The target was a MaoC-like domain-containing protein from the Parcubacteria group.

Target sequence: MNTSWEWAKEFPPASEEAIRGFAASIGDNNPIHHDNIAAINGGLRKIVAPGLMVMGFLSAAIAEEIPGVMISEINRLQFKRPLYPGVSPTVLCAREHEHGRLVQLRFEIRDNGEGVIARGSCTLVLPPESS

Starting minibinder sequence: LVLNLIVNQLRASLNLEGEGDVKVELVGSDLDVRELSDNGERRVEWTYRFLVEIRRGDRRARYIVIIRVEARKSPDDEDPEYRIRFFVRLVSSS

The predicted pose of the binder on its target:
Amino acid sequence: MNTSWEWAKEFPPASEEAIRGFAASIGDNNPIHHDNIAAINGGLRKIVAPGLMVMGFLSAAIAEEIPGVMISEINRLQFKRPLYPGVSPTVLCAREHEHGRLVQLRFEIRDNGEGVIARGSCTLVLPPESS
Amino acid sequence: LVLNLIVNQLRASLNLEGEGDVKVELVGSDLDVRELSDNGERRVEWTYRFLVEIRRGDRRARYIVIIRVEARKSPDDEDPEYRIRFFVRLVSSS
């Protein structure tokens, strides 16, 4: 059975400067995020976004769709392709299960809407209803 | 992006609904990487620690936001599988 996506959010492409800045901000000194020569020696085309930067796009997409939601956990996460500079990531989400304030989402993050960069599942805690 | 991840967790933990004039500052960050071996299975754990200050008028508070990333790779799998968990702890307020 094929499942469909419930919503999608496309983000503008990240620059090399944005990738380096994000890696620096989180204290990630892995050379593949900073130095193109190191990345090429590691078999990549150029520097690549840190995995946490890729998850930042997921978080931004979820927060826009469900304001006030908390992500309690991301699980069964796999990174399938690097996110290169100049590529627009698209976040795709669908609900798998809901119970009270807990929501299970499955997601993919795709390269210009085509190749899978990352996929997985996350647990969301919905905000309590205000009255 | 980094602030987005942090703010979402803090907002949920702090019930910051309806606050229109809240300033968030990333004061510092740290990354610790630990590799473990358990019954032949390799595990790598990244612990990102962010010291964050939230200001609302004359009030301020500092929090540590922890993002823990664990990777596991079984011998038969080509791709590791990751799990990410989030923790928030108040450090100080005034």

All structures and outcomes below were computed rather than measured, and real binding may differ.

The first mutant of the binder, Y82→K/I84→G, was expected to hurt severely, and the starting design remained the incumbent. In binder strand 4, Y82 had rested against target L77 and F79, and I84 against target M55, I74 and L77, both also forming backbone hydrogen bonds. The mutant could not be placed reliably, plausibly because lysine and glycine covered this hydrophobic patch poorly.

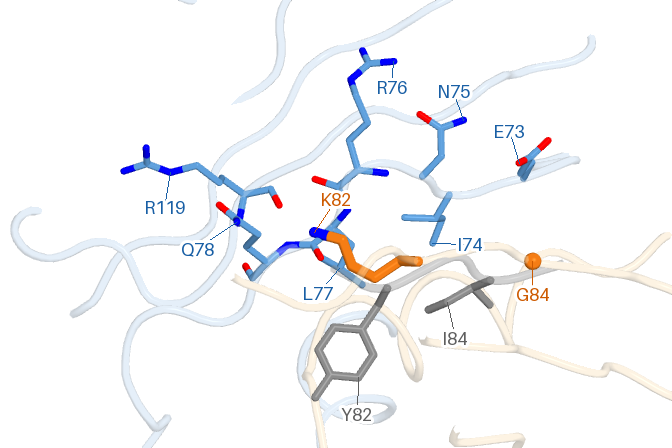
Y82→K/I84→G laid onto the incumbent's pose near target I74, R76 and L77, with old side chains gray, new ones orange and target residues blue. Dashes in these pictures mark polar contacts in a single prediction; the text counts only contacts that most of the models share.

E17→R/E81→F was expected to make little difference and was not kept. Binder loop position 17 had no stable contact before or after. In strand 4, F81 preserved the contact with target R76 and added Q78, while binder N4 lost target A60.

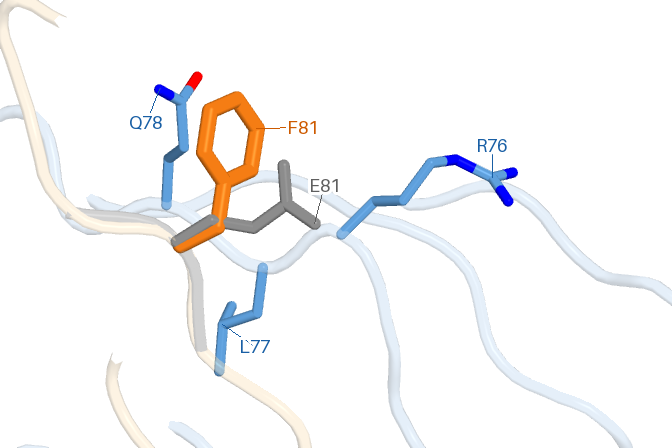
E81→F beside target R76, L77 and Q78.

L1→M/L3→N was expected to help and became the incumbent. In the binder's N-terminal loop, L1 had lain against target F22, M53, G56 and F57, whereas M1 had no lasting contact. Position 3, previously unengaged, now met target F22 and hydrogen-bonded to the backbone of target L52. The loop may have found a better seat, though neither change was tested alone.

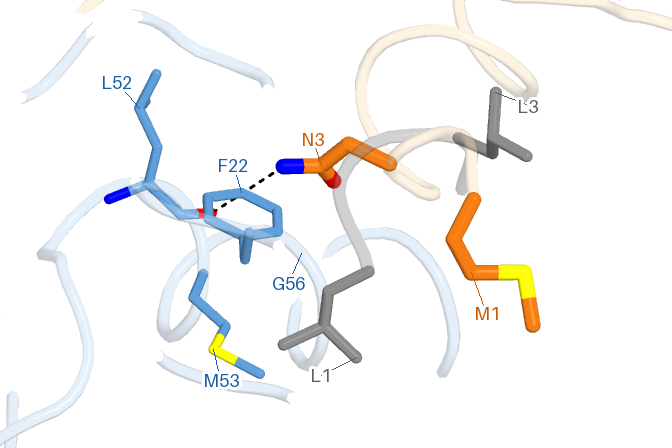
L1→M/L3→N near target F22, L52, M53 and G56, with the old binder laid onto the new pose.

The next mutant, P80→G/R85→K, was expected to hurt. Binder loop position 80 still only grazed target L77 and Q78, and strand residue K85 met target E73 as arginine had. Contacts elsewhere with target M55, P67 and G68 disappeared, perhaps because glycine loosened the approach to strand 4.

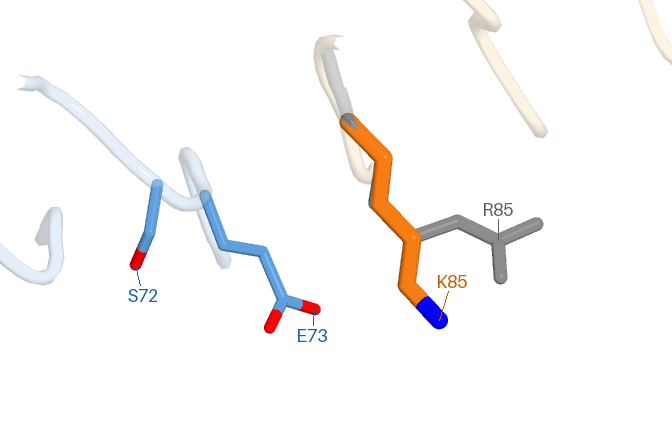
R85→K beside target S72 and E73.

No appreciable effect was expected from D79→L/R83→L, so the incumbent stood. Salt bridges from binder loop residue D79 to target K80 and from strand residue R83 to target E73 gave way to simple packing, with L83 also reaching target N75. These bridges therefore appeared dispensable.

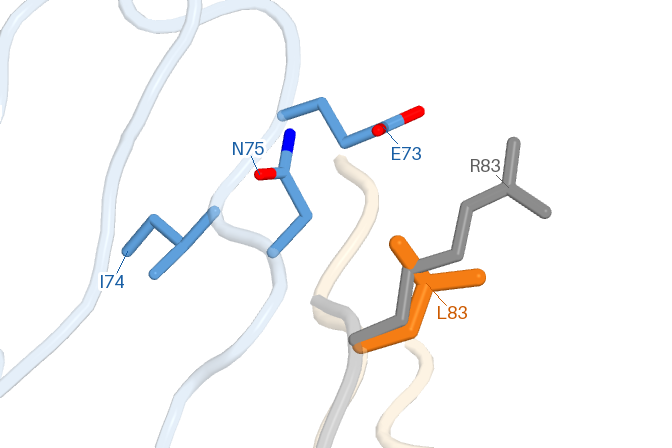
R83→L beside target E73, I74 and N75.

Together, N8→Y/F86→K were expected to hurt. In binder helix 1, tyrosine lay against target A60 and A63 but gave up asparagine's hydrogen bonding to target S59. In strand 4, F86 had nestled against target I71 and I74, whereas lysine only brushed I71 and S72. Either the polar or the hydrophobic loss could have been responsible.

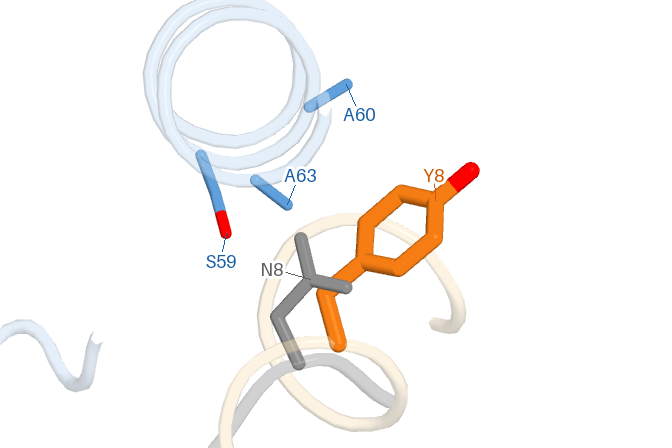
N8→Y beside target S59, A60 and A63.

Y48→W/Y82→M was expected neither to help nor to hurt and was set aside. In binder strand 2, tryptophan retained target I26 and L52 and added a hydrogen bond to the I26 backbone. M82 preserved the backbone pairing and the contacts with target L77 and F79. Both sites apparently tolerated another large, mostly nonpolar side chain.

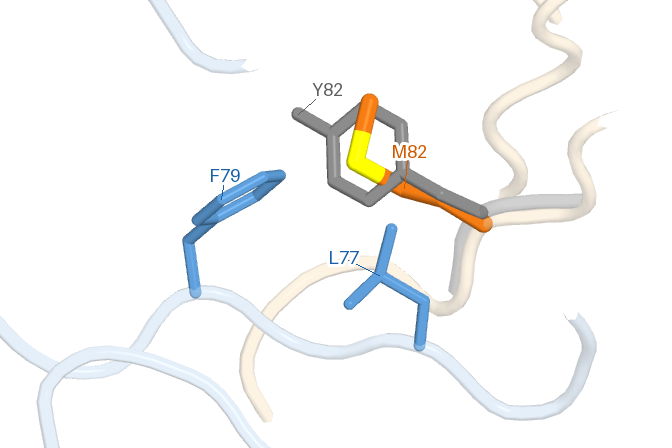
Y82→M beside target L77 and F79.

In binder helix 1, N4→P/Q9→N was expected to help, and both changes joined M1 and N3 in the incumbent. Proline kept the backbone hydrogen bond to target S59 and contact with A60, while trading target G56 for packing against S59. N9 retained glutamine's hydrogen bond to the target I71 backbone and added contact with target M70. Binder L5 and A12 gained target L52 and G68, respectively. Proline may have steadied the start of the helix, or the shorter amide let it sit closer.

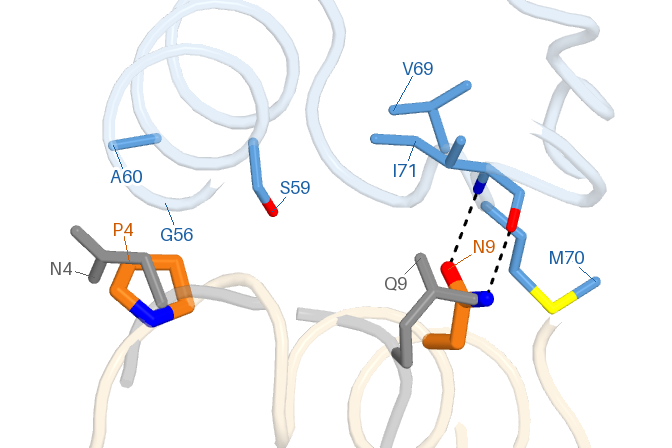
N4→P/Q9→N near target S59, A60, M70 and I71.

K23→R/V24→I was expected to be neutral and was not adopted. Consistent with this, neither position in binder strand 1 engaged the target steadily before or after these conservative changes.

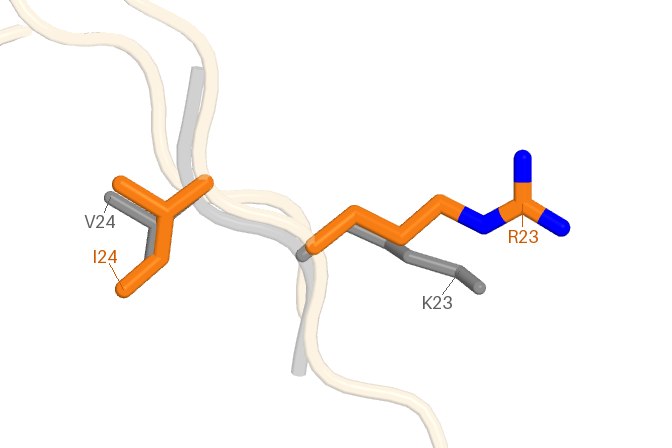
K23→R/V24→I, with no target residue near enough to draw.

The pair E17→Y/E81→S was expected to hurt. Binder E17 by now touched target P67, and tyrosine shifted that contact to G68. E81 had lain along target R76, which serine, probably too short, scarcely reached. Binder helix 1 also lost packing against target L52, S59 and M70.

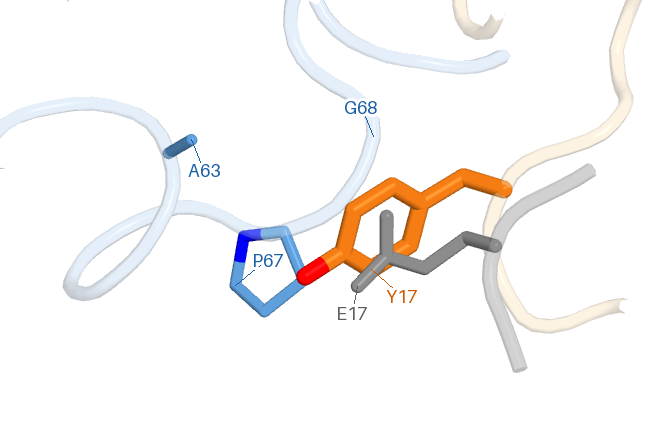
E17→Y near target A63, P67 and G68.

Y82→N/R83→E, in binder strand 4, was expected to hurt greatly. N82 maintained backbone pairing with target R76 and L77 but no longer reached F79. At position 83, the salt bridge to target E73 became a close approach of negative charges. Since leucine had been tolerated there, repulsion or the uncovered F79 seemed likelier causes than the missing bridge.

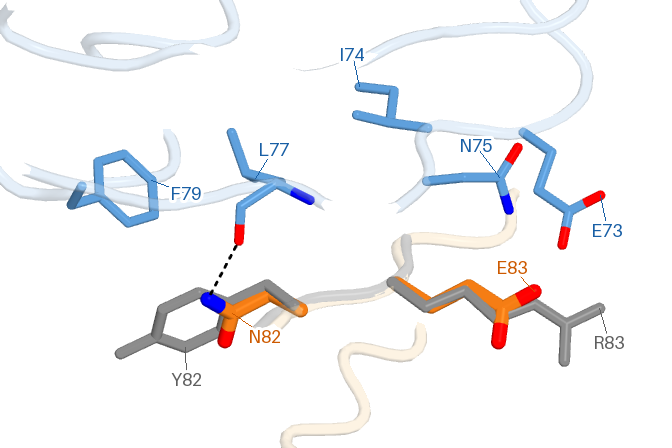
Y82→N/R83→E beside target E73, N75, L77 and F79.

Relative to the incumbent, N3→L/N9→E was expected to hurt. Binder L3 still met target F22, and E9 still hydrogen-bonded to the target I71 backbone but lost M70. Contacts with target P67 and G68 also went, suggesting that a longer, charged residue at position 9 fitted this largely nonpolar stretch less well.

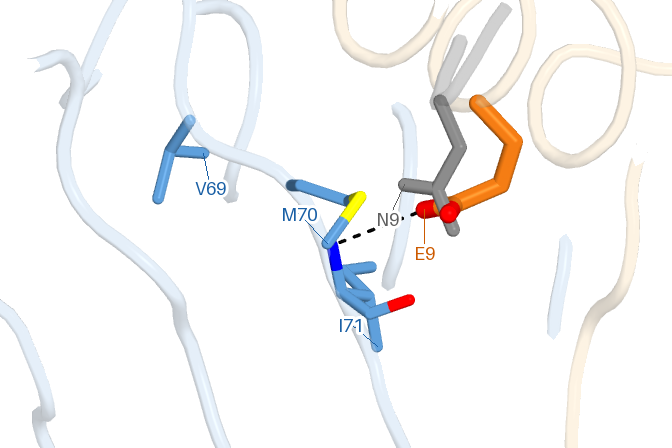
N9→E beside target V69, M70 and I71.

P4→E/L31→F was expected to hurt. Binder E4 kept target A60 but lost proline's packing and backbone hydrogen bond with target S59. In strand 1, phenylalanine settled against target G27, which leucine had only skimmed, while nearby binder S29 lost its packing with target I26. A less rigid helix start or the added bulk might explain the result.

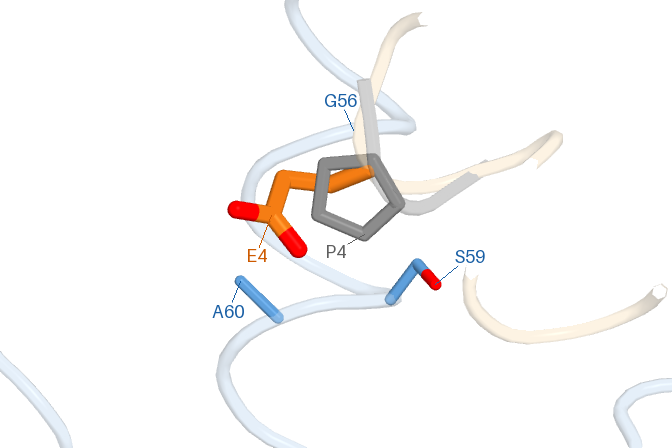
P4→E near target G56, S59 and A60.

The changes L26→V/Y48→Q were expected to hurt badly. Binder L26, in strand 1, had leaned on target S25, which valine hardly reached. Q48 hydrogen-bonded to the target I26 backbone but gave up the ring's contacts with target I26 and L52, and binder S29 lost its hydrogen bond to target S25. The new polar bond seemingly could not replace the lost packing.

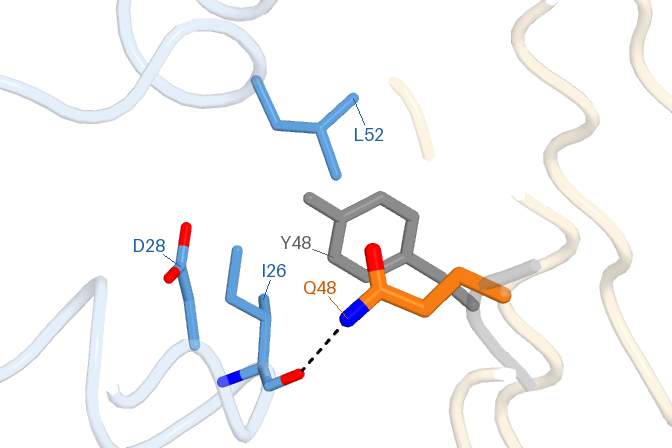
Y48→Q near target I26, D28 and L52.

In combination, Y48→D/Y82→H were expected to hurt. Binder D48 touched target I26 but not L52. H82 retained target L77 and F79 but lost backbone pairing with R76. A charge beside hydrophobic residues was a plausible cost, as was reduced packing by binder P4 and L5.

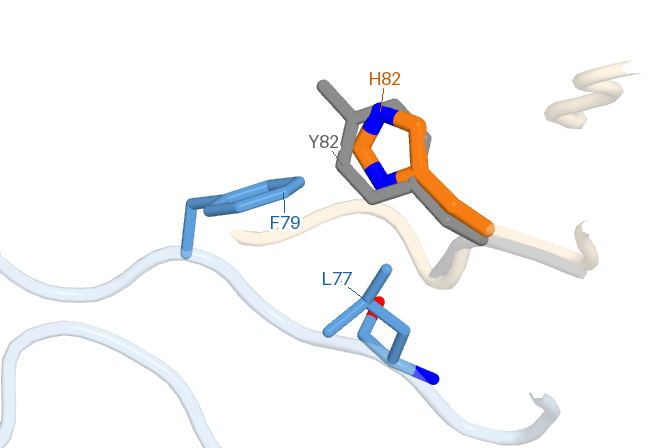
Y82→H beside target L77 and F79.

N3→K/Y82→F was expected to hurt. Binder K3 lost asparagine's contact with target F22, while F82 stayed against target L77 and F79 but no longer paired with the R76 backbone. Methionine's earlier tolerance suggested that position 82 needed no hydroxyl, so the lysine may have mattered more, though it was not tested alone.

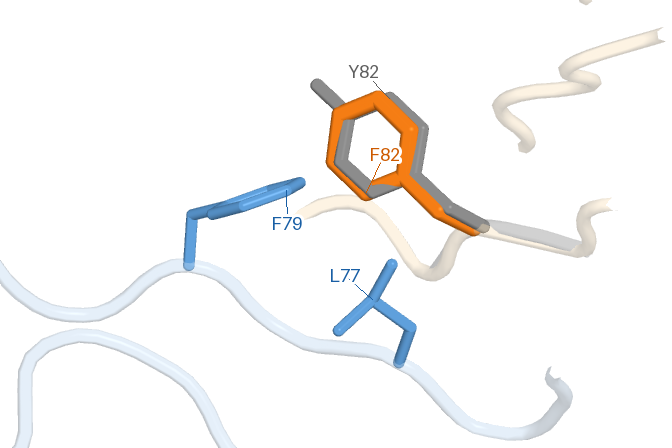
Y82→F beside target L77 and F79.

The mutant V69→I/F87→V was expected to hurt. In binder strand 3, isoleucine firmed up a marginal contact with target L52, while position 87 made no stable contact in either form. Binder L5 lost target L52 and M55, so the larger residue may have displaced helix 1, or removing F87 may have disturbed the binder's own fold.

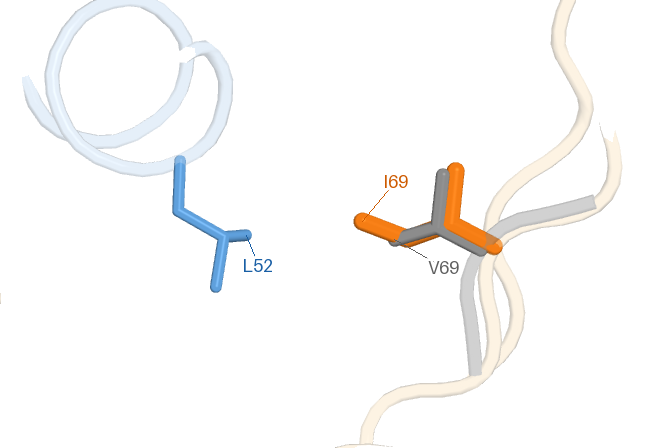
V69→I beside target L52.

The best design overall carried L1→M/L3→N/N4→P/Q9→N and had a confidently predicted interface.

Final sequence: MVNPLIVNNLRASLNLEGEGDVKVELVGSDLDVRELSDNGERRVEWTYRFLVEIRRGDRRARYIVIIRVEARKSPDDEDPEYRIRFFVRLVSSS

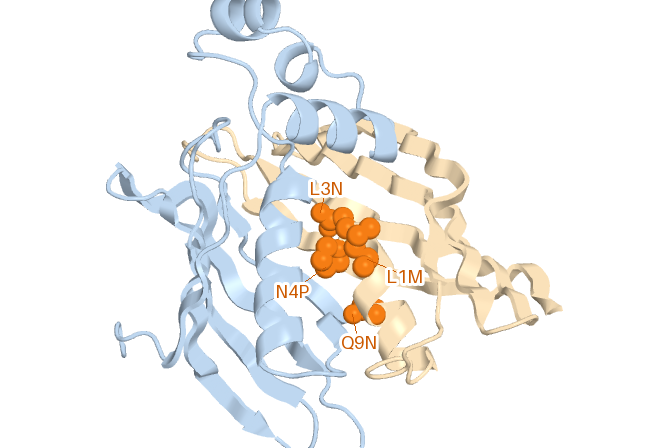
The final complex, with the target pale blue, the binder pale orange and side chains differing from the start as orange spheres.

Overall, the predictions favored a binder whose strand 4 paired with the target backbone at I74, R76 and L77, with large, mostly nonpolar side chains at binder positions 82, 84 and 86 covering target I71, I74, L77 and F79. Tyrosine or methionine served at 82. They also favored aromatic residues at binder 48 and 50 over target I26, with 48 reaching L52, and leucine at binder 26 against target S25. Near the binder's N-terminus, the preferred set was N3 against target F22, P4 and N8 at target S59, L5 against target L52 and M55, and N9 at target M70 and I71.

Because changes came in pairs, individual preferences remained inferences. The predictions disfavored mutants with small or polar replacements at binder 48, 82, 84 or 86, a negative charge at 83 facing target E73, or the charged residues tried at 3, 4 and 9. The salt bridges from binder 79 and 83 appeared optional.